Substitutions in a nanobody designed against a putative quinol monooxygenase

The target was a putative quinol monooxygenase from Acetobacteraceae.

Target sequence: MSRIALIVTFEVRPGCHAALLDLMRRHAAACLADEPGLERFDVLEAMDAAGRPDPLRLMLYEVFRDQAAREAHWAKPRHEATKAAFAPLIEGRSSQLCRLGPD

Starting nanobody (VHH), numbered sequentially along the chain: QVQLVETGGGLVQPGGSLRLSCTASGFTSIALYSTWYRQAPGKQRELVAVIVDYVGITNYTDSVRGRFTISRDNTKNMVYLQMNSLKPEDTAVYYCNVFGSPSWGQGTQVTVSS

Predicted complex (target, then binder):
């Protein structure tokens, strides 16, 4: 079975970076604790060449064992609630679903 | 273990108001966000409102926007839902939930009937 990756990029509303970061870190931890098919959920702070944070960008790197795990993740009430919670903290969002790793 | 207790439901006429309360216990840290859901008979539970605790940013489902207000008292660890201009379609059992909790309370019944 091919693993599936999801790469999410947020355009962060000015002044909301700390709140979004904390929300996404807690969300990632909760997901990893109770979703055995979720193998990885990294919350990535963008930075410049000097290693200083870019407060206007945040990214996620999520890896699922298979398609069923991805669908189970998206069906959880926590997923809908988290999306509603972060919507006011961002000015935009994009995502890319990818096949990851060899079978 | 998180325990959730919802209160404040009741029977009201259309156009009336109710204030729901949620007490959460068993936390070792302050919740990042809190939510209200509702479930009408024969329907799926739906998200109603969310508040991001520290910044106070809120969001609502379209059917309640402008009529309902979610708020939080961090000193009492209480979450509220002020429900104004109530309509018969708001009739449901209302549940609160806090960040990451798999637990649900018993809910509180809201009935809007003429």
């Amino acid at each position: 079975m091919s693993r599936i990756a999801l790469i999410v990029t947020f355009e962060v509303r000015p002044g909301c970076h700390a709140a979004l970061l904390d929300l996404m870190r807690r969300h990632a931890a909760a997901c990893l604790a109770d979703e055995p098919g979720l193998e990885r959920f990294d919350v990535l702070e963008a930075m410049d060449a000097a290693g200083r944070p870019d407060p206007l960008r945040l990214m996620l790197y999520e890896v699922f064992r298979d398609q069923a795990a991805r669908e189970a993740h998206w069906a959880k009430p926590r997923h809908e609630a988290t999306k509603a919670a972060f919507a006011p903290l961002i000015e935009g969002r994009s995502s890319q679903l990818c096949r990851l790793g060899p079978d | 273990q998180v325990q959730l207790v919802e209160t404040g439901g009741g029977l009201v006429q259309p156009g009336g108001s109710l204030r729901l309360s949620c007490t959460a216990s068993g936390f070792t840290s302050i919740a990042l966000y809190s939510t209200w859901y509702r479930q009408a008979p024969g329907k799926q539970r739906e998200l109603v409102a969310v508040i991001v605790d520290y910044v106070g940013i809120t969001n609502y489902t379209d059917s309640v926007r402008g009529r309902f207000t979610i708020s939080r008292d961090n000193t009492k660890n209480m979450v509220y839902l002020q429900m104004n201009s109530l309509k018969p379609e708001d009739t449901a059992v209302y549940y609160c939930n806090v960040f990451g909790s798999p637990s649900w309370g018993q809910g509180t019944q809201v009935t809007v009937s003429s």

All structures and binding outcomes described here are computer predictions, and none was measured.

Mutant 1. T58L in CDR2 and G100I in CDR3 were introduced into the starting nanobody, which served as the first reference (the best design so far). It had no reliable pose on the target, so neither old residue had assignable contacts. The modelled interface deteriorated, and the reference was unchanged. The mutant could not be placed with confidence either, leaving no contacts to explain why this pair of hydrophobic side chains fared worse.

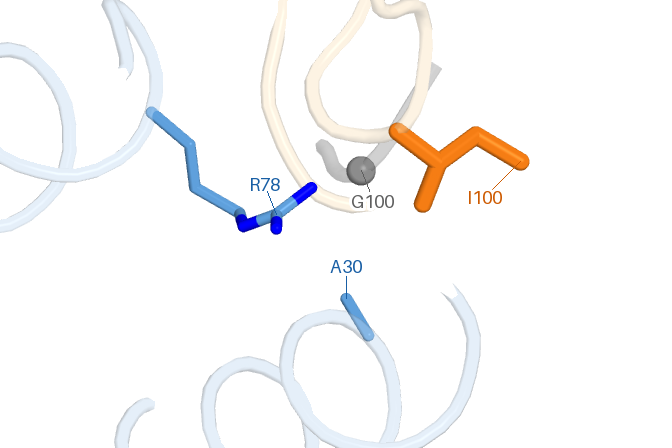
G100I is shown with target A30 and R78, with the old side chain in gray, the new one in orange and target residues in blue. Dashes in these pictures mark polar contacts in a single prediction; a bond that most other predictions lack is treated as absent in the text.

Mutant 2. L32P in CDR1 was combined with S101T in CDR3, again at positions whose contacts were undefined. The modelled interface improved, and both substitutions passed into a new reference. P32 lay against target L23 and R26, whereas T101 made no consistent contact. Proline restricts the backbone and offers a compact nonpolar ring, so it may have steadied CDR1 against the target helix, although its effect was not separated from that of S101T.

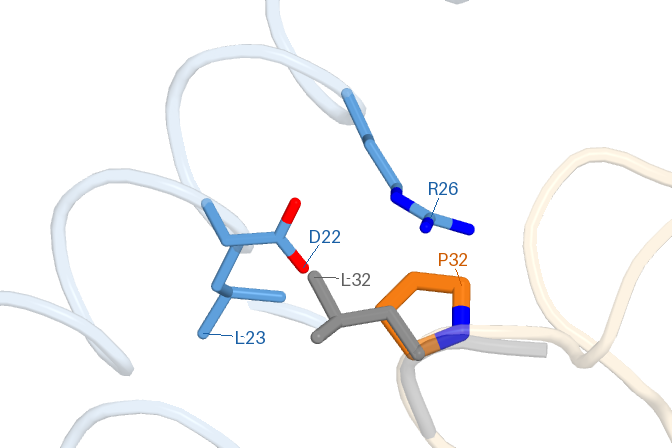
L32P is shown with target D22, L23 and R26.

Mutant 3. N59L replaced a CDR2 asparagine that was hydrogen-bonded to the backbone of target A84. The modelled interface deteriorated, and N59 was kept. No dependable pose remained. Leucine is similar in size to asparagine but its side chain cannot form hydrogen bonds, which suggests that the polar link helped to hold CDR2 in place.

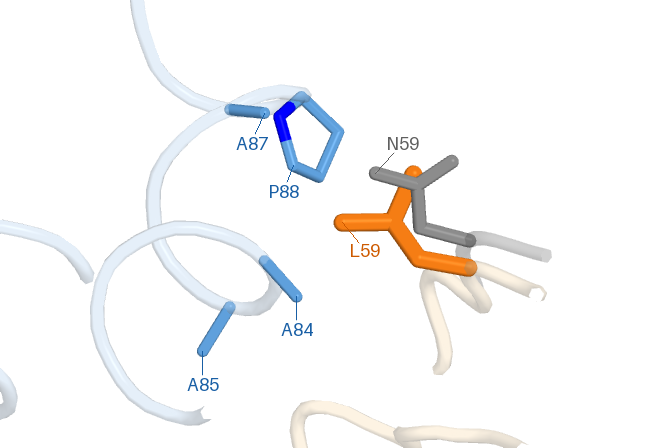
N59L is shown with target A84, A85, A87 and P88.

Mutant 4. F99V altered a CDR3 residue whose ring rested on target R26, H27 and A30. This substitution caused the modelled interface to deteriorate and was discarded. The position of the nanobody became uncertain. Valine is also hydrophobic, but it was probably too short to cover a patch spanning a full turn of helix.

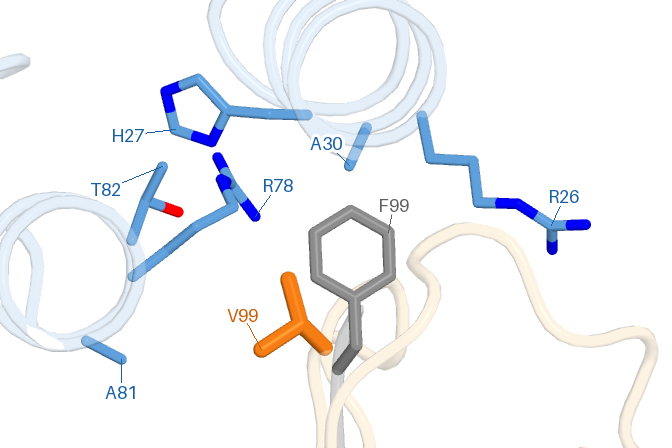
F99V is shown with target R26, H27, A30 and R78, among others.

Mutant 5. S34D in CDR1 and P102D in CDR3 introduced acidic side chains where neither old residue had a persistent contact with the target. Together they improved the modelled interface, and the mutant became the reference. Nanobody D102 formed a salt bridge with target K76, while nanobody D34 still lacked a stable partner on the target. The new charge pair was the likeliest source of the gain, but this comparison could not exclude a contribution from S34D.

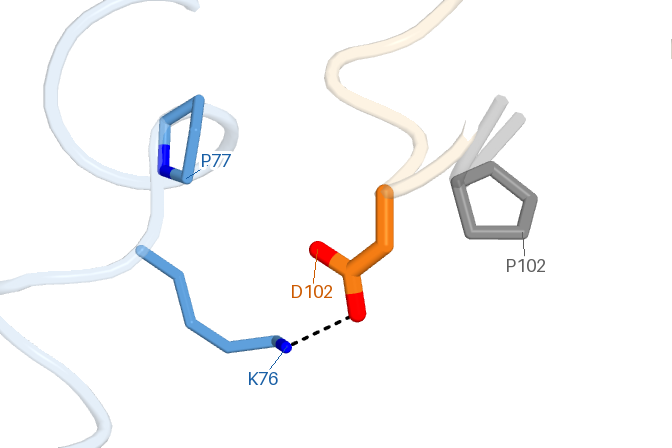
P102D is shown with target K76 and P77.

Mutant 6. Y33R changed a CDR1 tyrosine that packed against target L23, A81, T82 and A85. It also made hydrogen bonds to the backbone of R78 and T82 and to the T82 side chain. The modelled interface deteriorated sharply, and the tyrosine stayed. With arginine, the nanobody had no well-defined placement. A flexible, charged side chain was presumably a poor match for this largely nonpolar site between helices, despite its ability to donate hydrogen bonds.

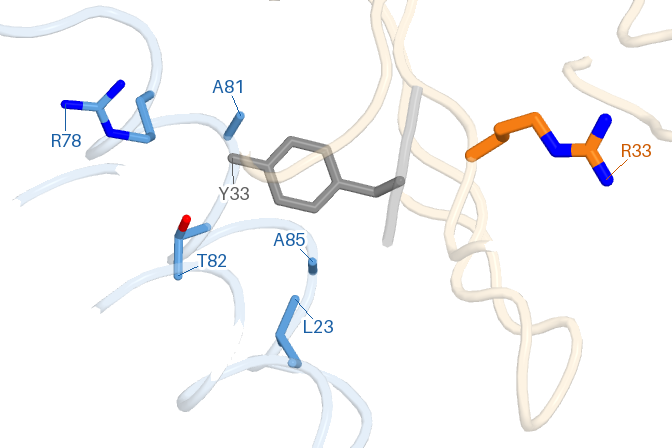
Y33R is shown with target L23, R78, A81, T82 and A85.

Mutant 7. Y33W, at the same CDR1 site, was paired with I57L in CDR2, where the isoleucine lay on target P88. A large deterioration of the modelled interface followed, and neither substitution was retained. The pose was again unresolved. Tryptophan is aromatic but bulkier than tyrosine and lacks its hydroxyl, so it may have fitted poorly. The altered branching at position 57 could also have contributed.

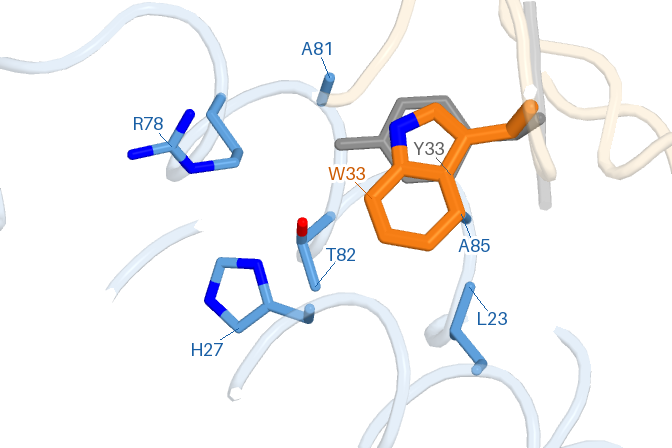
Y33W is shown with target L23, H27, R78, A81, T82 and A85.

Mutant 8. Y33L and D102I replaced the closely packed, hydrogen-bonded CDR1 tyrosine and the CDR3 aspartate that paired with target K76. The modelled interface deteriorated severely, leaving the reference as it was. No trustworthy pose was obtained. Leucine offers neither the ring nor the hydroxyl of tyrosine, and isoleucine cannot form a salt bridge, so either loss could have mattered.

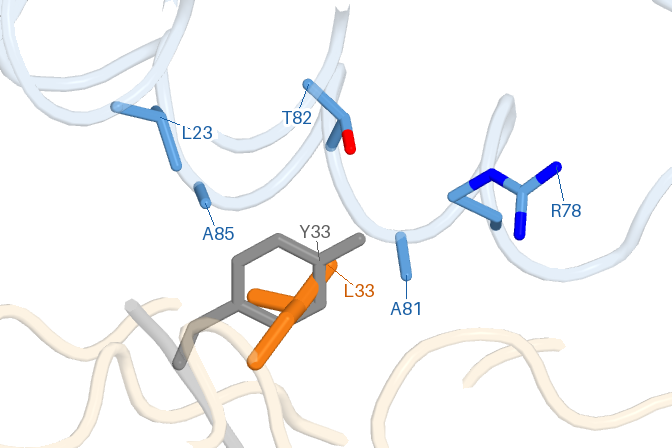
Y33L is shown with target L23, R78, A81, T82 and A85.

Mutant 9. D102L was made alone, at the CDR3 residue bridging to target K76. The modelled interface deteriorated, so the aspartate was retained. L102 only grazed K76 and the target's own D34. Nonpolar bulk apparently gained little beside these charged residues. The result isolated a benefit of aspartate over leucine here and supported a role for the salt bridge in mutant 5.

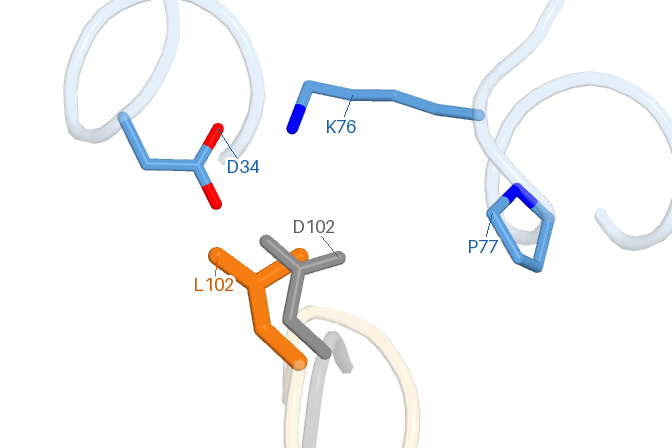
D102L is shown with target D34, K76 and P77.

Mutant 10. V52I lengthened a CDR2 side chain that sat against target A85. The modelled interface was essentially unchanged, and the reference kept its valine. I52 maintained the A85 contact and reached target L89, while nanobody F99 gained packing against target R78. The site seemed to have room for an extra carbon, but the additional contacts brought no evident advantage.

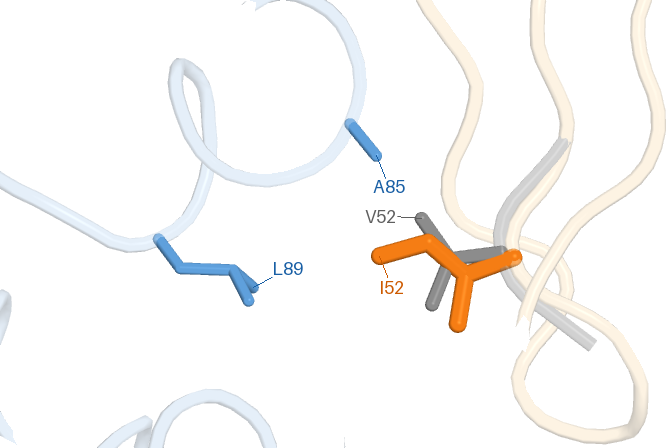
V52I is shown with target A85 and L89.

Mutant 11. A31Y in CDR1 accompanied F99Q in CDR3. The alanine had made only marginal contact with target R26, whereas the phenylalanine covered R26, H27 and A30. With this pair the modelled interface deteriorated, and both substitutions were dropped. Y31 packed against target H27, A30 and R78, Q99 merely brushed R78, and nanobody I57 gained contact with target L89. The tyrosine thus took over part of the patch that F99 had occupied. Together with F99V, this suggested a need for a large nonpolar side chain at position 99, although A31Y might have carried a cost of its own.

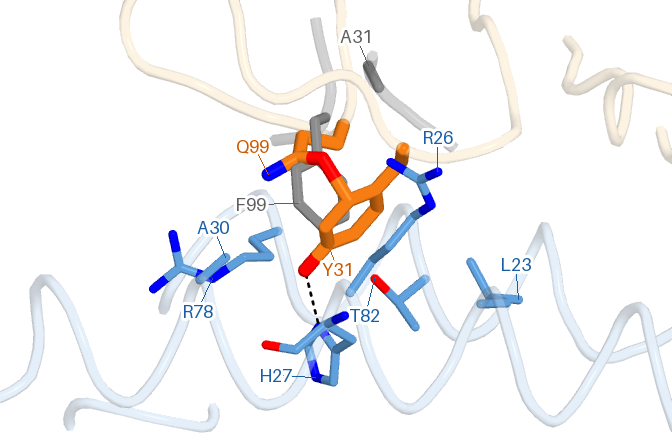
A31Y and F99Q are shown with target R26, H27, A30 and R78, among others.

Mutant 12. Y54S shortened a CDR2 residue that packed against target D22 and R26 and was hydrogen-bonded to R26. The modelled interface improved, making this mutant the reference. S54 had only a slight contact with target A19, but nanobody V55 now packed on A19 and F99 on target R78. Removing the ring may have allowed the neighboring residues to settle closer to the target. The contacts of the tyrosine, hydrogen bond included, were evidently dispensable in the model.

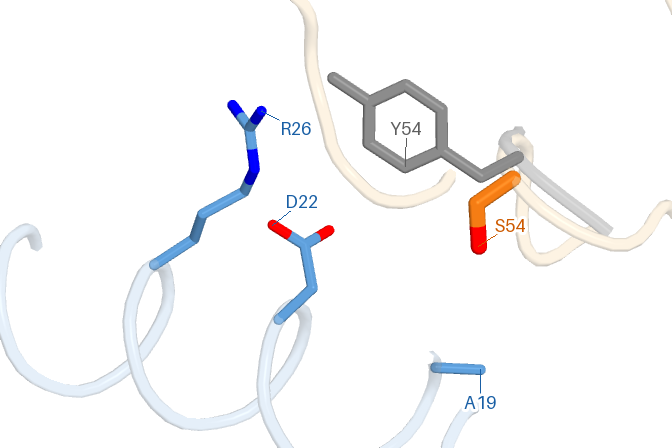
Y54S is shown with target A19, D22 and R26.

Mutant 13. Y33F removed only the hydroxyl of the CDR1 tyrosine, the group able to hydrogen-bond to target R78 and T82 from the end of the ring. The modelled interface deteriorated, and Y33 remained in the reference. F33 preserved the packing against target L23, A81, T82 and A85 but made no hydrogen bonds. Unlike the mutants carrying arginine, tryptophan or leucine here, this one retained a defined pose. The likely reading was that the six-membered ring supplied the fit, while the hydroxyl added polar anchoring.

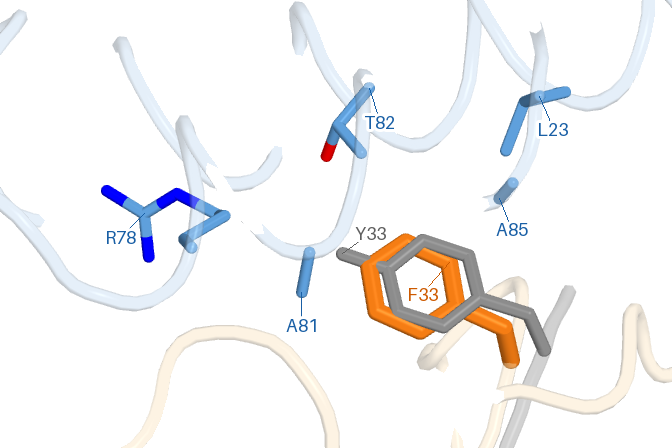
Y33F is shown with target L23, R78, A81, T82 and A85.

Mutant 14. V50L and V55Y enlarged CDR2 valines that contacted target A84 and A85, and target A19, respectively. The outcome was a deterioration of the modelled interface, and both valines were kept. L50 and Y55 touched the same alanines as before and found no new partners. Crowding against these close-lying helical surfaces was possible, but the contacts did not reveal the cause or the substitution responsible.

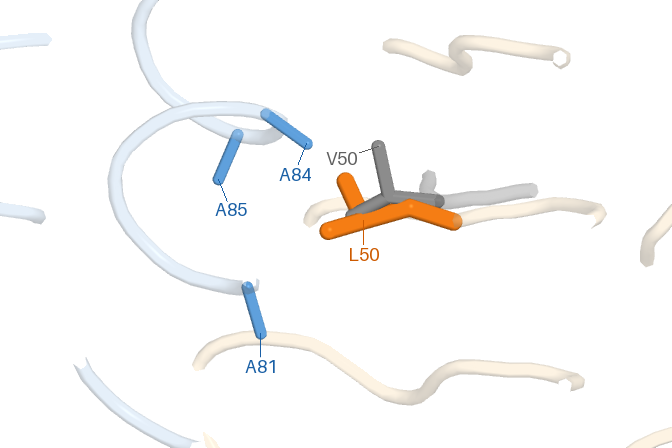
V50L is shown with target A81, A84 and A85.

Mutant 15. Y33F was combined with G100N in CDR3. The tyrosine had been hydrogen-bonded to target R78 and T82, and the glycine had scarcely reached R78. The modelled interface deteriorated, and the reference stood. F33 again kept the ring contacts without the hydrogen bonds, while N100 packed against target A30 and formed a hydrogen bond to R78. These additions apparently did not make up for the missing hydroxyl. The value of G100N on its own remained unknown.

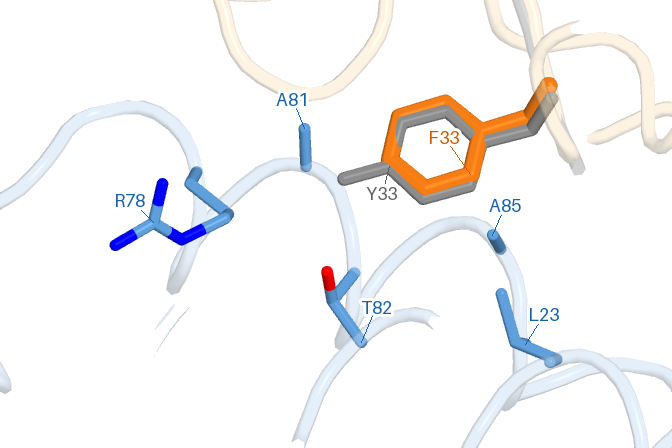
Y33F is shown with target L23, R78, A81, T82 and A85.

Mutant 16. D53N exchanged an acid for an amide at a CDR2 position with no lasting target contact. The modelled interface improved greatly, and the mutant was adopted as the reference. N53 made no lasting contact either, so direct interactions did not account for the gain. Removing the negative charge might have favored a better loop conformation or eased longer-range repulsion from acidic target residues such as D22, but both explanations were speculative.

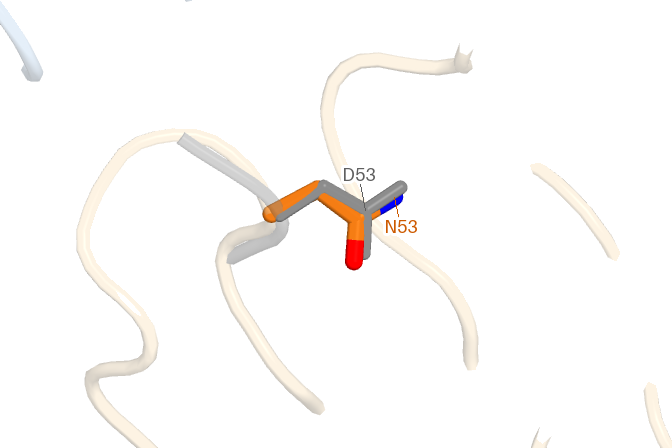
D53N is shown with no target residue near enough to be drawn.

Mutant 17. P32E in CDR1 and V55W in CDR2 replaced a proline lying against target L23 and R26 and a valine lying against target A19. The modelled interface underwent a marked deterioration, and neither was carried forward. E32 kept the packing and formed a salt bridge with R26, but it also came close to the like-charged target D22. W55 contacted target A18 and A19. Elsewhere, nanobody Y37 gained a hydrogen bond to the backbone of target P77 and nanobody W104 packed against that residue, while the backbone of nanobody I30 lost its hydrogen bond to R26. Charge repulsion, loss of the rigid proline or the bulk of tryptophan may have shifted the pose, and these effects could not be separated.

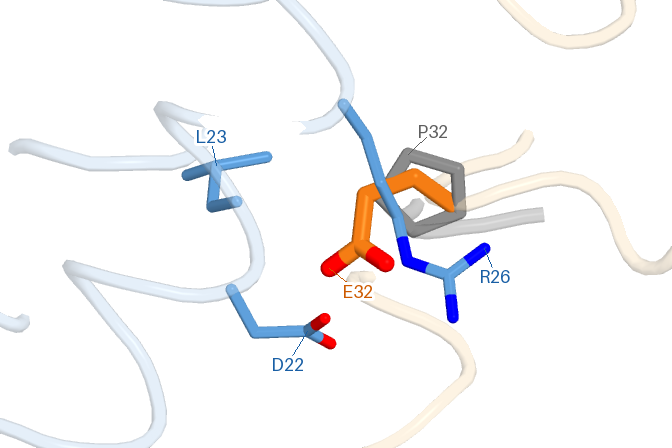
P32E is shown with target D22, L23 and R26.

Mutant 18. S29R changed a CDR1 serine that made only glancing contact with target R26. The modelled interface neither improved nor deteriorated appreciably, and the serine was kept. R29 placed its positive charge near that of R26. The lack of a clear penalty suggested that a flexible side chain at this peripheral position could accommodate the repulsion.

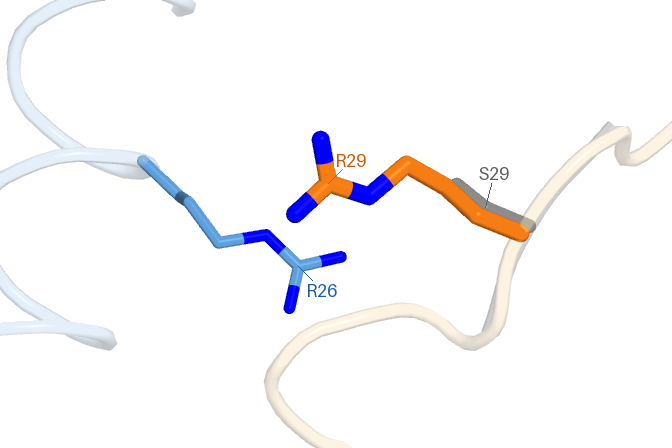
S29R is shown with target R26.

The best design overall was mutant 16, which carried L32P, S34D, D53N, Y54S, S101T and P102D. Its modelled interface was greatly improved over that of the starting nanobody, and its pose was predicted with confidence.

Final sequence: QVQLVETGGGLVQPGGSLRLSCTASGFTSIAPYDTWYRQAPGKQRELVAVIVNSVGITNYTDSVRGRFTISRDNTKNMVYLQMNSLKPEDTAVYYCNVFGTDSWGQGTQVTVSS

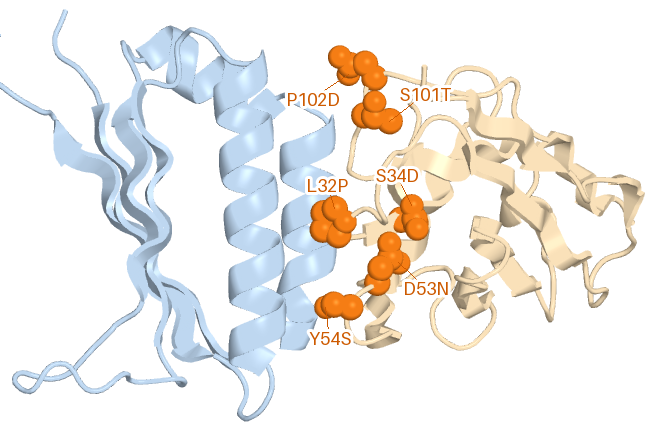
The final complex is shown with the target in pale blue, the nanobody in pale orange and the side chains that differ from the start as orange spheres.

For this target, the predictions favored a binder covering the helical surface formed by target A19 to A30 and P77 to L89. The most thoroughly supported preference was for tyrosine at nanobody position 33, with its ring against target L23, A81, T82 and A85 and hydrogen bonds to R78 and T82. Nanobody position 99 favored a large nonpolar ring over target R26, H27 and A30, and position 59 favored asparagine, which bonded to the target A84 backbone and lay against P88. Around these, nanobody P32 packed on target L23 and R26, and the I30 backbone bonded to R26. Aliphatic side chains completed the surface: nanobody V50 and V52 on the patch formed by target A84 and A85, V55 on A19, I57 on P88 and L89, and framework L47 on E80.

The predictions also favored a small residue at nanobody position 54 and neutral asparagine over aspartate at 53. Aspartate was preferred to leucine at 102, although its salt bridge to target K76 was not among the contacts established in the final complex. They argued against replacing nanobody Y33, shrinking F99 or making position 59 nonpolar. Less certainly, because the substitutions came in pairs, they disfavored extra bulk at positions 50 and 55 and an acid at 32, close to target D22. Additional contacts alone were no guarantee of better predicted binding.